Substitutions at the interface of a minibinder and CheW

An isoleucine on a strand of the target, ringed by nonpolar side chains from the binder, marked the site on the purine-binding chemotaxis protein CheW from a Clostridiaceae bacterium. The binder was a 63-residue miniprotein. All structures and effects described here were computed predictions, not measurements.

Target sequence: MSRYFKDDAGELAKKEEEIINTSYLLFTVSDKILALPIINVNVIIQRPELVTIPDMPPYISGLTNYLSRIYPVMDTRKRFNMSKVEYGERTPVILITSDENLNMGIIVDDIVDIKTVDDNKILDVPEEKTGFFNRFVKGFFHIENDNLAYIIDCDALFVTEKEYIMEINELEPESVNGGKSDVEEVKQ

Starting binder: MSLEKIVDLRINILDTPGIKPTSLTLEEAKIFMRKKPDWEGYVEDEDGEYEFDEEKGDFVKIN

Modelled complex:
């Protein structure tokens, strides 16, 4: 195996980088199939216990501690102005880091697939499209059965709450752990 | 090595039911696993199960 490769670390590294940069996690929210670049996906967990605090934005469901990091968790249906559903204990939450280094979780309906997609098959959203959902989309591509997958712009998801998320990302895990959820004690 | 060999792969992303990508090759799977150290990858064939080993950068049989 190793003798079959030319031992050119630069060429092999370029090929691997191309694959990871053109790969997407596919998931559903309501009637839409959405995609996130794999590079923005940290992990997927089942819906964790959430801690609520005063003055949260309306589409943030709460905070969770995952591996010593505090994530605000977004209700993605609410973010997109979609109809409500009852979430279960097995409902997926995708933990993501945006290109601007903001950490957040998003609640989604279901996880579908991982696909590598050629750049020449990614279509741009026309500039004249004005629907609220389209504000969060940076492209789309065709998948089976005439379906579309919409590539989500992680930074657009967070744009109105950027400073809130930055503050939450700096909290100490102890302020949300245990039976004491009084964040006011972690003042400075 | 064949980049076109499709494998029966299951990728677990911590505590979630595994994702079974429909068209990944073994080499693509190794690339994902090398770039995502917090992910767990499993390959299954007629001889048993293999788990991705981060130190070796390859799948290793776990029986």
């Amino acid at each position: 195996m190793s003798r079959y490769f030319k031992d050119d670390a630069g060429e092999l590294a370029k090929k691997e980088e191309e694959i990871i940069n053109t790969s997407y996690l596919l998931f559903t929210v309501s009637d839409k199939i959405l995609a996130l670049p794999i590079i923005n996906v940290n992990v997927i967990i089942q819906r964790p216990e959430l801690v609520t605090i005063p003055d949260m934005p309306p589409y943030i469901s709460g905070l969770t501690n995952y591996l010593s990091r505090i994530y605000p968790v977004m209700d993605t249906r609410k973010r997109f102005n979609m109809s409500k559903v009852e979430y279960g204990e097995r409902t997926p939450v995708i933990l993501i880091t945006s290109d601007e280094n903001l950490n957040m979780g998003i609640i989604v309906d279901d996880i579908v697939d991982i696909k590598t997609v050629d750049d020449n098959k990614i279509l741009d959203v026309p500039e004249e499209k004005t629907g609220f959902f389209n504000r969060f989309v940076k492209g789309f591509f065709h998948i089976e059965n005439d379906n579309l997958a919409y590539i989500i712009d992680c930074d657009a998801l967070f744009v109105t709450e950027k400073e809130y998320i930055m503050e939450i990302n700096e909290l100490e895990p102890e302020s949300v752990n245990g039976g004491k959820s009084d964040v006011e004690e972690v003042k400075q | 090595m064949s980049l076109e060999k499709i494998v029966d792969l299951r990728i677990n992303i911590l505590d979630t039911p595994g994702i079974k990508p429909t068209s990944l090759t073994l080499e693509e799977a190794k690339i994902f696993m090398r770039k995502k150290p917090d992910w767990e990858g499993y390959v299954e064939d007629e001889d048993g199960e293999y788990e991705f080993d981060e130190e070796k950068g390859d799948f290793v049989k776990i029986n």

That isoleucine, target Ile114, met binder Ile11, Ile19, Phe32 and Trp39. Nearby lay a target helix bearing Glu16, Ile19 and Ile20, and a target strand running from Asn42 to Gln46. Each design was made from the current lead, initially the starting binder.

1. The substitutions p.Met1Val + p.Asp15Leu changed two binder loop residues: Met1 had no lasting target contact, and Asp15 grazed target Gln46. The pair was predicted to make a looser binder than the current lead and was dropped. No reliable bound arrangement emerged, and the sparse original contacts did not explain the loss.

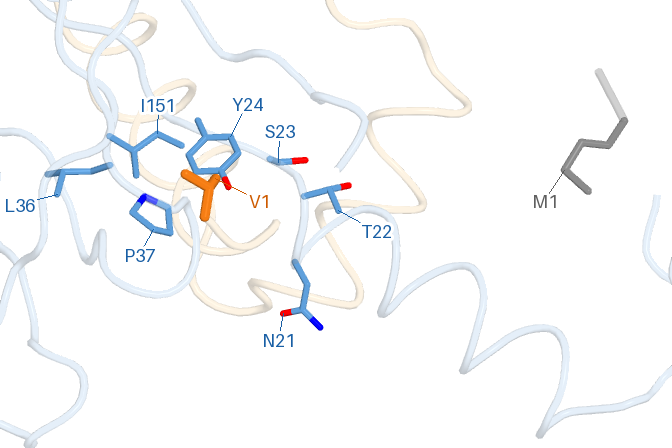
The p.Met1Val site on the earlier pose, with the old side chain gray, the new one orange, and target residues including Asn21, Tyr24 and Leu36 blue. In every panel, a dashed line is a polar contact in that particular model; the discussion ignores those that don't recur across predictions.

2. In the binder helix, p.Phe32Leu + p.Arg34Met replaced a ring resting on target Ile20, Ser23 and Ile114, and an arginine salt-bridged to target Glu16. In silico, the pair lowered affinity, and it was not kept. The binder could not be placed with confidence. Reduced nonpolar surface or the missing charge might have contributed, but the effects were not separable.

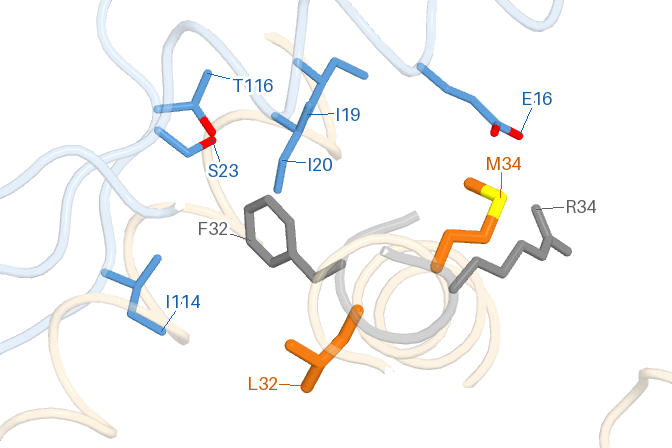
The substitutions p.Phe32Leu + p.Arg34Met on the earlier pose, beside target Glu16, Ile20, Ser23 and Ile114.

3. The substitution p.Glu28Ile altered a helix residue that lay against target Ile19. Judged against the current lead, the variant's predicted hold was looser, and it was set aside. Its placement was too uncertain to reveal a cause, although pairing isoleucine with isoleucine looked chemically reasonable.

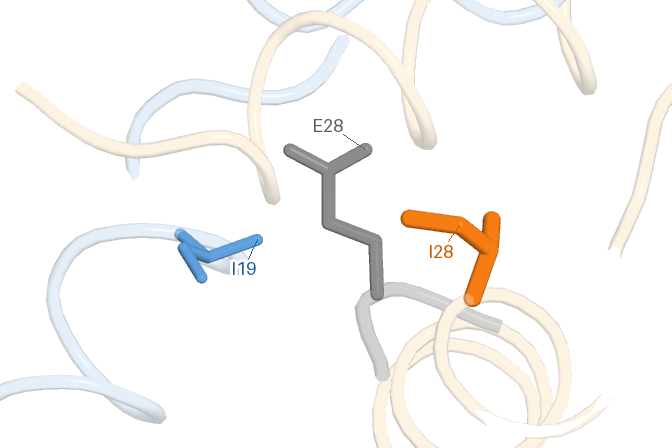
The substitution p.Glu28Ile on the earlier pose, beside target Ile19.

4. With p.Asp15His, an imidazole replaced the loop carboxylate that brushed target Gln46. Here the substitution kept computed binding steady, and the lead stayed as it was. Histidine made no persistent target contact, suggesting that neither side chain contributed much in this loop arrangement.

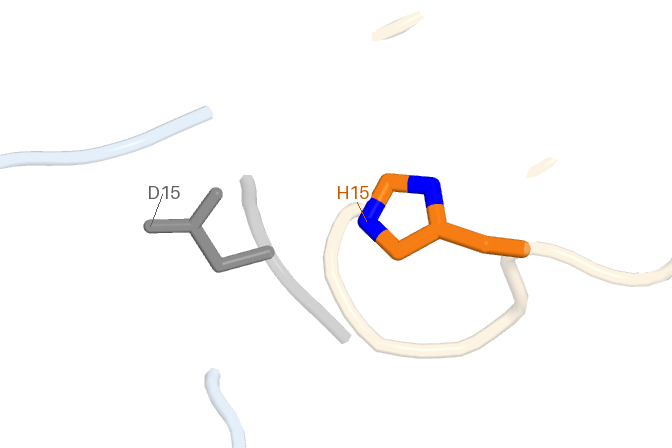
The p.Asp15His site, with the old binder laid onto the new pose and no target residue near enough to draw.

5. The design p.Ile13His + p.Arg34Met changed a strand residue touching target Ile44 and the helix partner of target Glu16. Carrying both, the binder was expected to attach about as firmly as before, and neither was retained. The binder shifted, bringing His13 against target Val43 and leaving Met34 free. Binder Phe32 and Trp39 lost some packing, while Pro21 reached target Ile114 and Glu27 formed a salt bridge with target Lys15. These gains plausibly offset the losses.

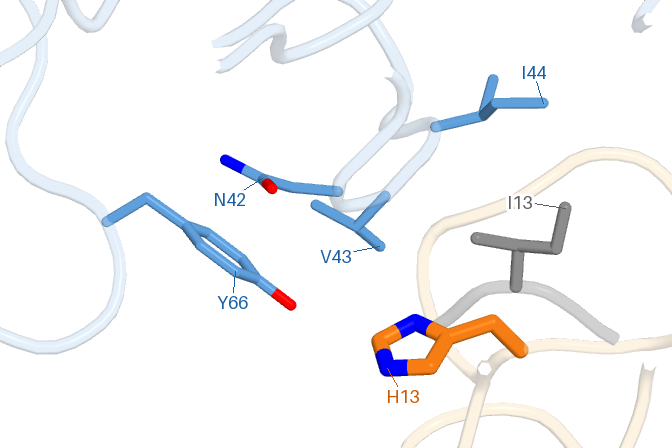
The substitution p.Ile13His among target Asn42, Val43, Ile44 and Tyr66.

6. In p.Ile11Val + p.Lys36Arg, the old strand isoleucine touched target Ile114, and the loop lysine leaned on target Ile38 while hydrogen bonding to the backbone of Ile38 and Val41. The modelled binder was neither tighter nor looser, so the lead stood. The shorter Val11 lost its contact, and Arg36 bonded to the backbone of target Val41 and Asn42. Arginine apparently could take over lysine's role as a donor to backbone carbonyls.

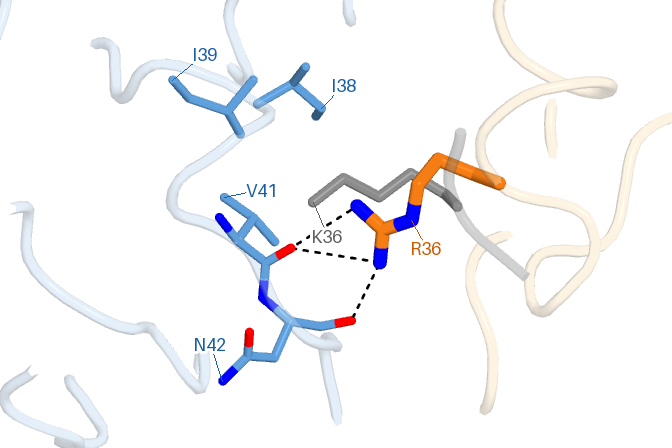
The substitution p.Lys36Arg beside target Ile38, Ile39, Val41 and Asn42.

7. The substitution p.Leu14Gly removed a loop side chain that only skimmed target Tyr66. In silico, it raised affinity greatly, and this design became the current lead. Gly14 itself scarcely met target Val43 and Ile44, but its neighbours Ile13 and Asp15 gained main-chain hydrogen bonds to the backbone of target Ile44. Binder Thr22 also settled against target Asp113. Glycine's small size and conformational freedom probably let the loop pair with the target strand.

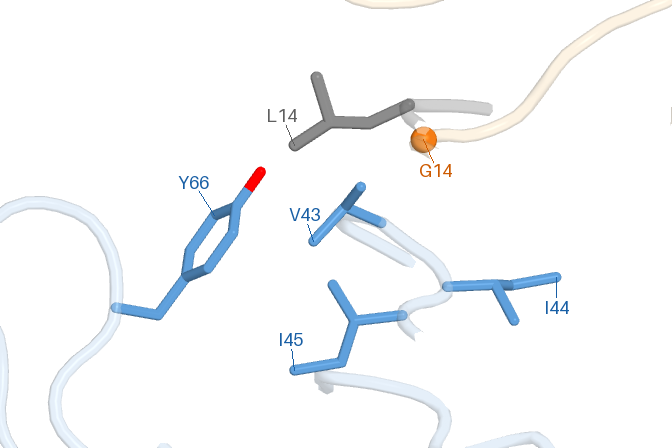
The substitution p.Leu14Gly beside target Val43, Ile44, Ile45 and Tyr66.

8. Next came the loop substitutions p.Asp15Val + p.Ser23Arg. Binder Asp15 now paired with the backbone of target Ile44 and touched Ile45, while binder Ser23 hydrogen bonded to target Lys15's distant counterpart on a strand-side surface, Lys115. Against the current lead, the variant's predicted hold was far looser, and it was discarded. Val15 touched target Gln46 but lost the backbone pairing, Arg23 found no stable partner, and binder Thr22 lost contacts with target Asp113. The missing hydrogen bonds likely mattered, though either substitution could have been responsible.

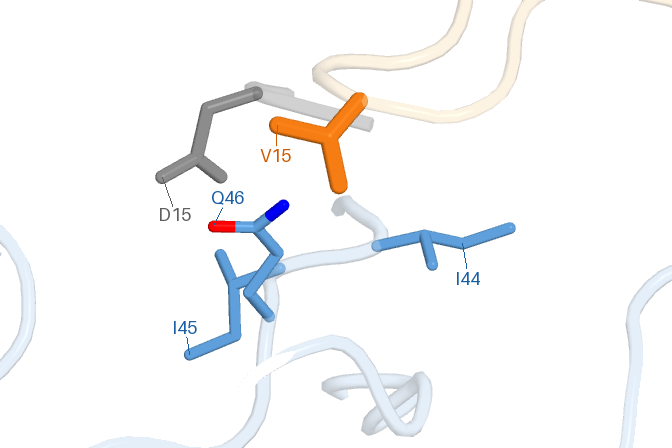
The substitution p.Asp15Val beside target Ile44, Ile45 and Gln46.

9. The design p.Asp15Leu + p.Phe32Leu replaced the aspartate paired with target Ile44 and the ring covering target Ile20, Ser23 and Ile114. Here predicted binding fell sharply, and the lead was unchanged. No dependable complex was obtained. Disturbance of the newly paired loop was one possible cause, but neither substitution was tested alone.

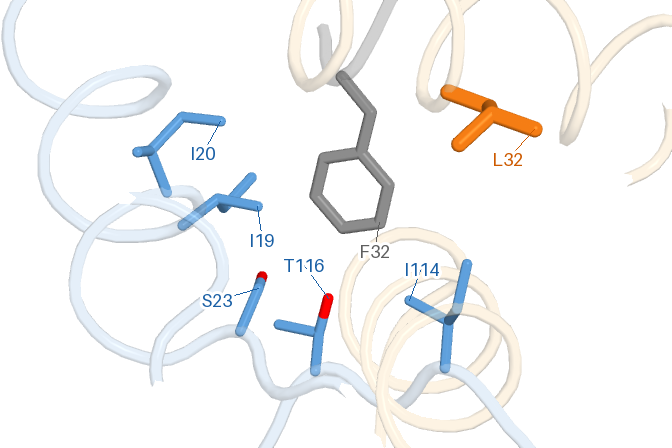
The substitution p.Phe32Leu on the earlier pose, near target Ile19, Ile20, Ser23 and Ile114.

10. The design p.Ile11Phe + p.Thr16Tyr + p.Pro21Val + p.Thr22Ser altered both binder strands at the interface and the following loop. Ile11 had touched target Ile114, and Thr16 target Ile44, Ile45 and Gln46. Pro21 had grazed target Asp113 and Ile114, and Thr22 had hydrogen bonded to target Asp113 and Lys115. Carrying all four, the binder was expected to attach more firmly, and it became the current lead. Tyr16 kept the threonine's partners, reached target Pro92 and bonded to the backbone of target Arg90. Val21 rested on target Ile114, whose backbone now paired with that of binder Lys20, whereas Phe11 and Ser22 merely brushed it. Tyrosine's reach and the new pairing may have outweighed the losses, which included binder Ile13's bond to target Ile44, but no single substitution could be credited.

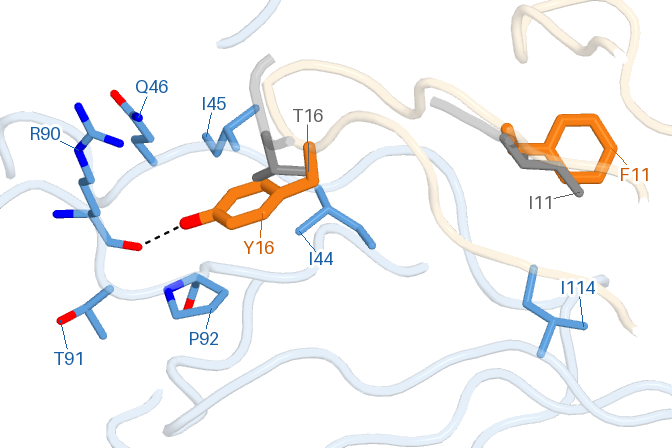
The substitutions p.Thr16Tyr + p.Ile11Phe with target Ile44, Gln46, Arg90, Pro92 and Ile114.

11. In p.Tyr16Gly + p.Ile31Tyr, the old strand tyrosine spanned target Ile44 to Gln46, Arg90 and Pro92, and the helix isoleucine lay on target Glu16, Ile19 and Ile20. The pair was predicted to make a much looser binder and was dropped. No trustworthy placement remained to inspect. Loss of the ring at 16, added bulk at 31, or both could have been the cause.

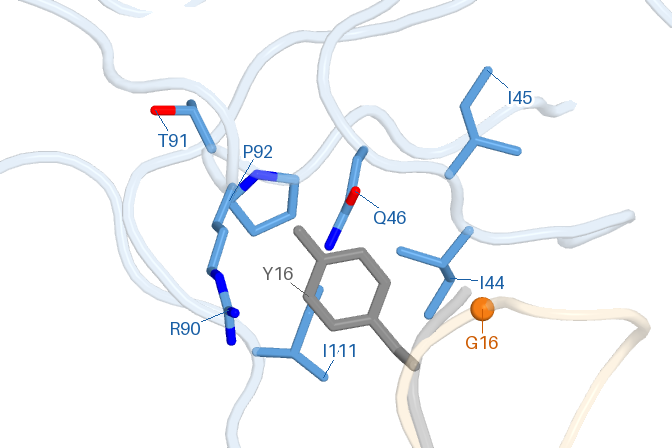
The substitution p.Tyr16Gly on the earlier pose, near target Ile44, Gln46, Arg90 and Pro92.

12. The substitution p.Gly14Phe put a ring on the loop residue that lightly touched target Val43 and Ile44. In silico, affinity dropped steeply, so glycine stayed. Phe14 did pack against target Val43, Ile45 and Tyr66, but binder Asp15 lost its backbone pairing, and Tyr16 moved from target Ile45 and Arg90 toward Asp110 and Ile111. Like the original leucine, a bulky side chain seemed to hinder the meeting of the backbones.

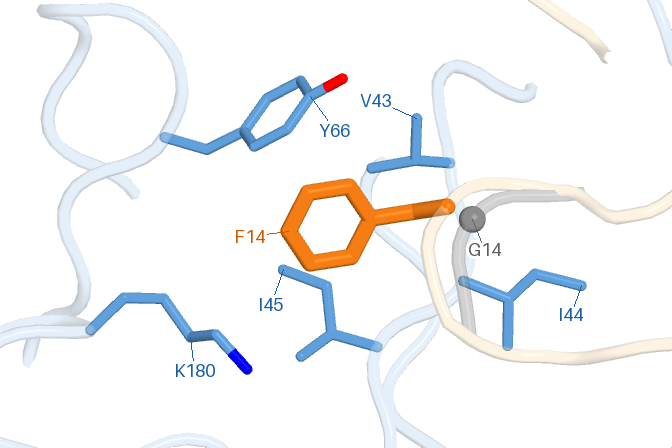
The substitution p.Gly14Phe among target Val43, Ile44, Ile45 and Tyr66.

13. The design p.Lys20Glu + p.Ile31Tyr changed the strand residue paired with target Ile114 and the helix residue on target Glu16, Ile19 and Ile20. Judged against the current lead, its computed hold was far looser, and it was not adopted. Glu20 lost the pairing and only skimmed target Val112 and Asp113, while Tyr31 exchanged target Ile20 for Leu12. Binder Asp15 and Tyr16 also lost bonds to target Gln46 and Arg90, despite new backbone bonds at target Ile44. Repulsion from target Asp113 or crowding between the helices was plausible.

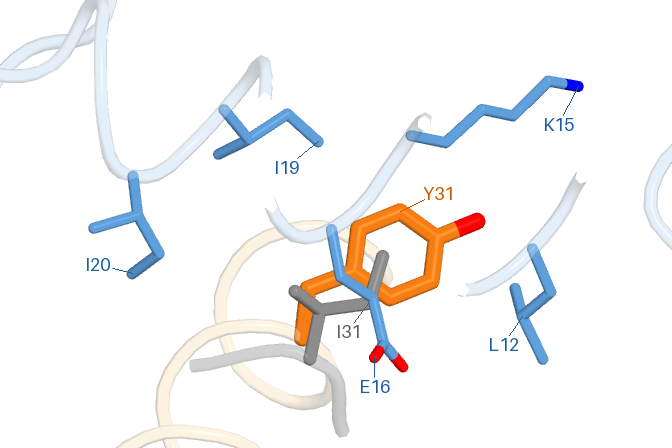
The substitution p.Ile31Tyr against target Leu12, Lys15, Glu16, Ile19 and Ile20.

14. With p.Ser22Val, a branched nonpolar residue replaced a loop serine in faint contact with target Ile114. Here modelled binding fell greatly, and serine was retained. The binder docked differently, with Val22 against target Val43, Ile45 and Tyr66 and paired with the backbone of Ile44 and Gln46. Since similarly branched threonine had suited the original arrangement, this position may have favored a hydroxyl.

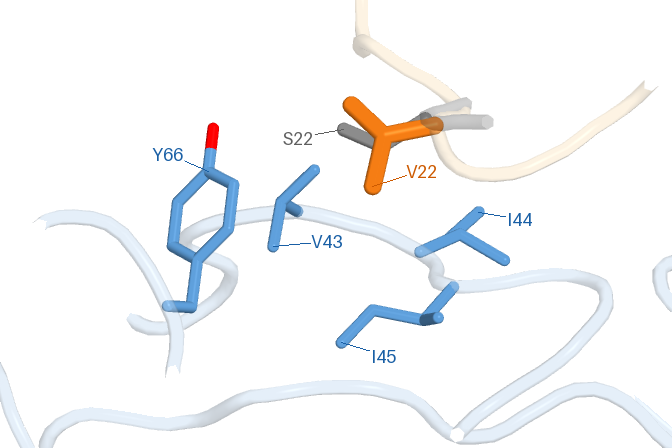
The substitution p.Ser22Val near target Val43, Ile44, Ile45 and Tyr66, with the old binder laid onto the new pose.

15. The design p.Ile13Lys + p.Ile19Thr + p.Ser22Ile + p.Phe32His ranged across the interface. On the binder strands, Ile13 had touched target Val43 and Ile44, and Ile19 target Ile111, Asp113 and Ile114. Ser22 had grazed target Ile114, and Phe32 had covered target Ile19, Ile20, Ser23 and Ile38. Carrying these substitutions, the binder was expected to attach far less firmly, and none was kept. Its position was unresolved. More polar side chains probably suited the isoleucine-rich surface poorly, although the change at 22 could also have been responsible.

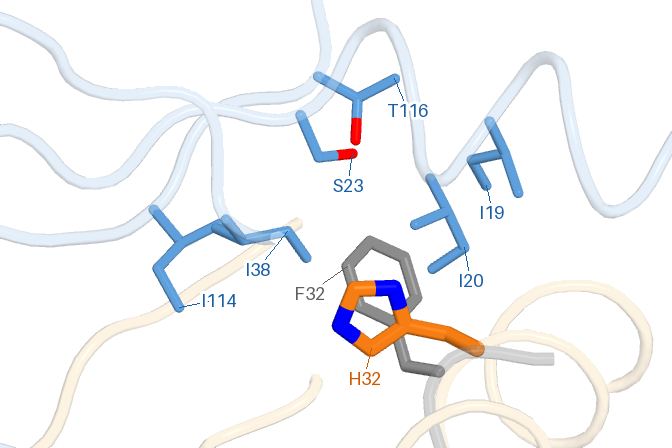
The substitution p.Phe32His on the earlier pose, near target Ile19, Ile20, Ser23 and Ile38.

16. The pair p.Phe32Leu + p.Glu54Ser replaced the helix ring on target Ile19, Ile20, Ser23 and Ile38, and a loop glutamate without a regular target partner. It was predicted to make a tighter binder, which became the current lead. Leu32 kept target Ile19 and Ile20, and Ser54 remained free. Binder Phe11 settled onto target Ile114 as Trp39 left it, and binder Glu27 formed a salt bridge with target Lys15. Leucine may have permitted a slightly different fit. However, it had also appeared in designs 2 and 9, so any benefit seemed to depend on context and could not be separated from the change at 54.

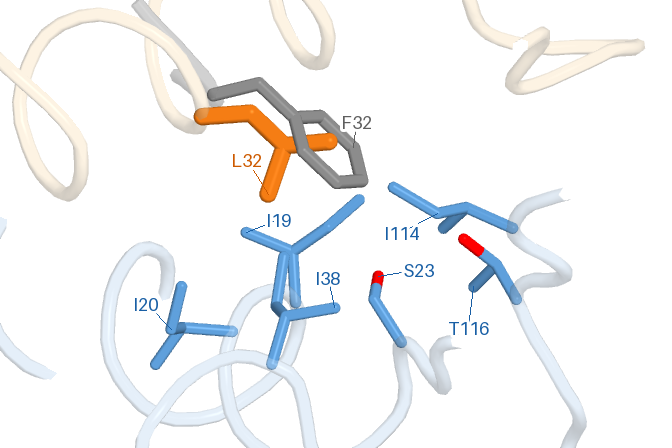
The substitution p.Phe32Leu among target Ile19, Ile20, Ser23, Ile38 and Ile114.

The best design overall was design 16, which carried p.Ile11Phe + p.Leu14Gly + p.Thr16Tyr + p.Pro21Val + p.Thr22Ser + p.Phe32Leu + p.Glu54Ser. Its interface was modelled with confidence, and its predicted binding far exceeded that of the start.

Final binder: MSLEKIVDLRFNIGDYPGIKVSSLTLEEAKILMRKKPDWEGYVEDEDGEYEFDSEKGDFVKIN

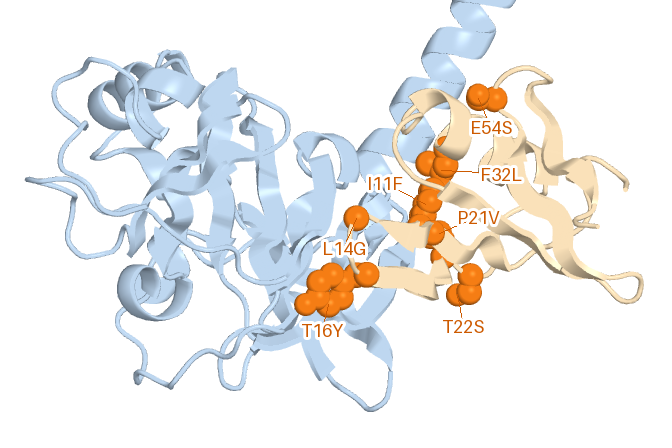
The whole final complex, with the target pale blue, the binder pale orange, and side chains differing from the start as orange spheres.

The predictions favored a binder that paired its backbone with the target's, through Asp15 to target Ile44 and Lys20 to target Ile114. Glycine at binder position 14 gave the clearest single gain. Around these bonds, the favored design placed nonpolar side chains at 11, 13, 19 and 21, and a tyrosine at 16 reaching target Arg90 and Pro92. Aliphatic residues at 31 and 32 covered the target helix, Glu27 met target Lys15, and a basic donor at 36 joined Trp39 in bonding to the target backbone. The predictions disfavored bulk at 14, valine at 22 and isoleucine at 28. Less certainly, because these came only in combinations, they also disfavored aliphatic residues at 15, glycine at 16, glutamate at 20, tyrosine at 31, and making several nonpolar contact residues polar at once.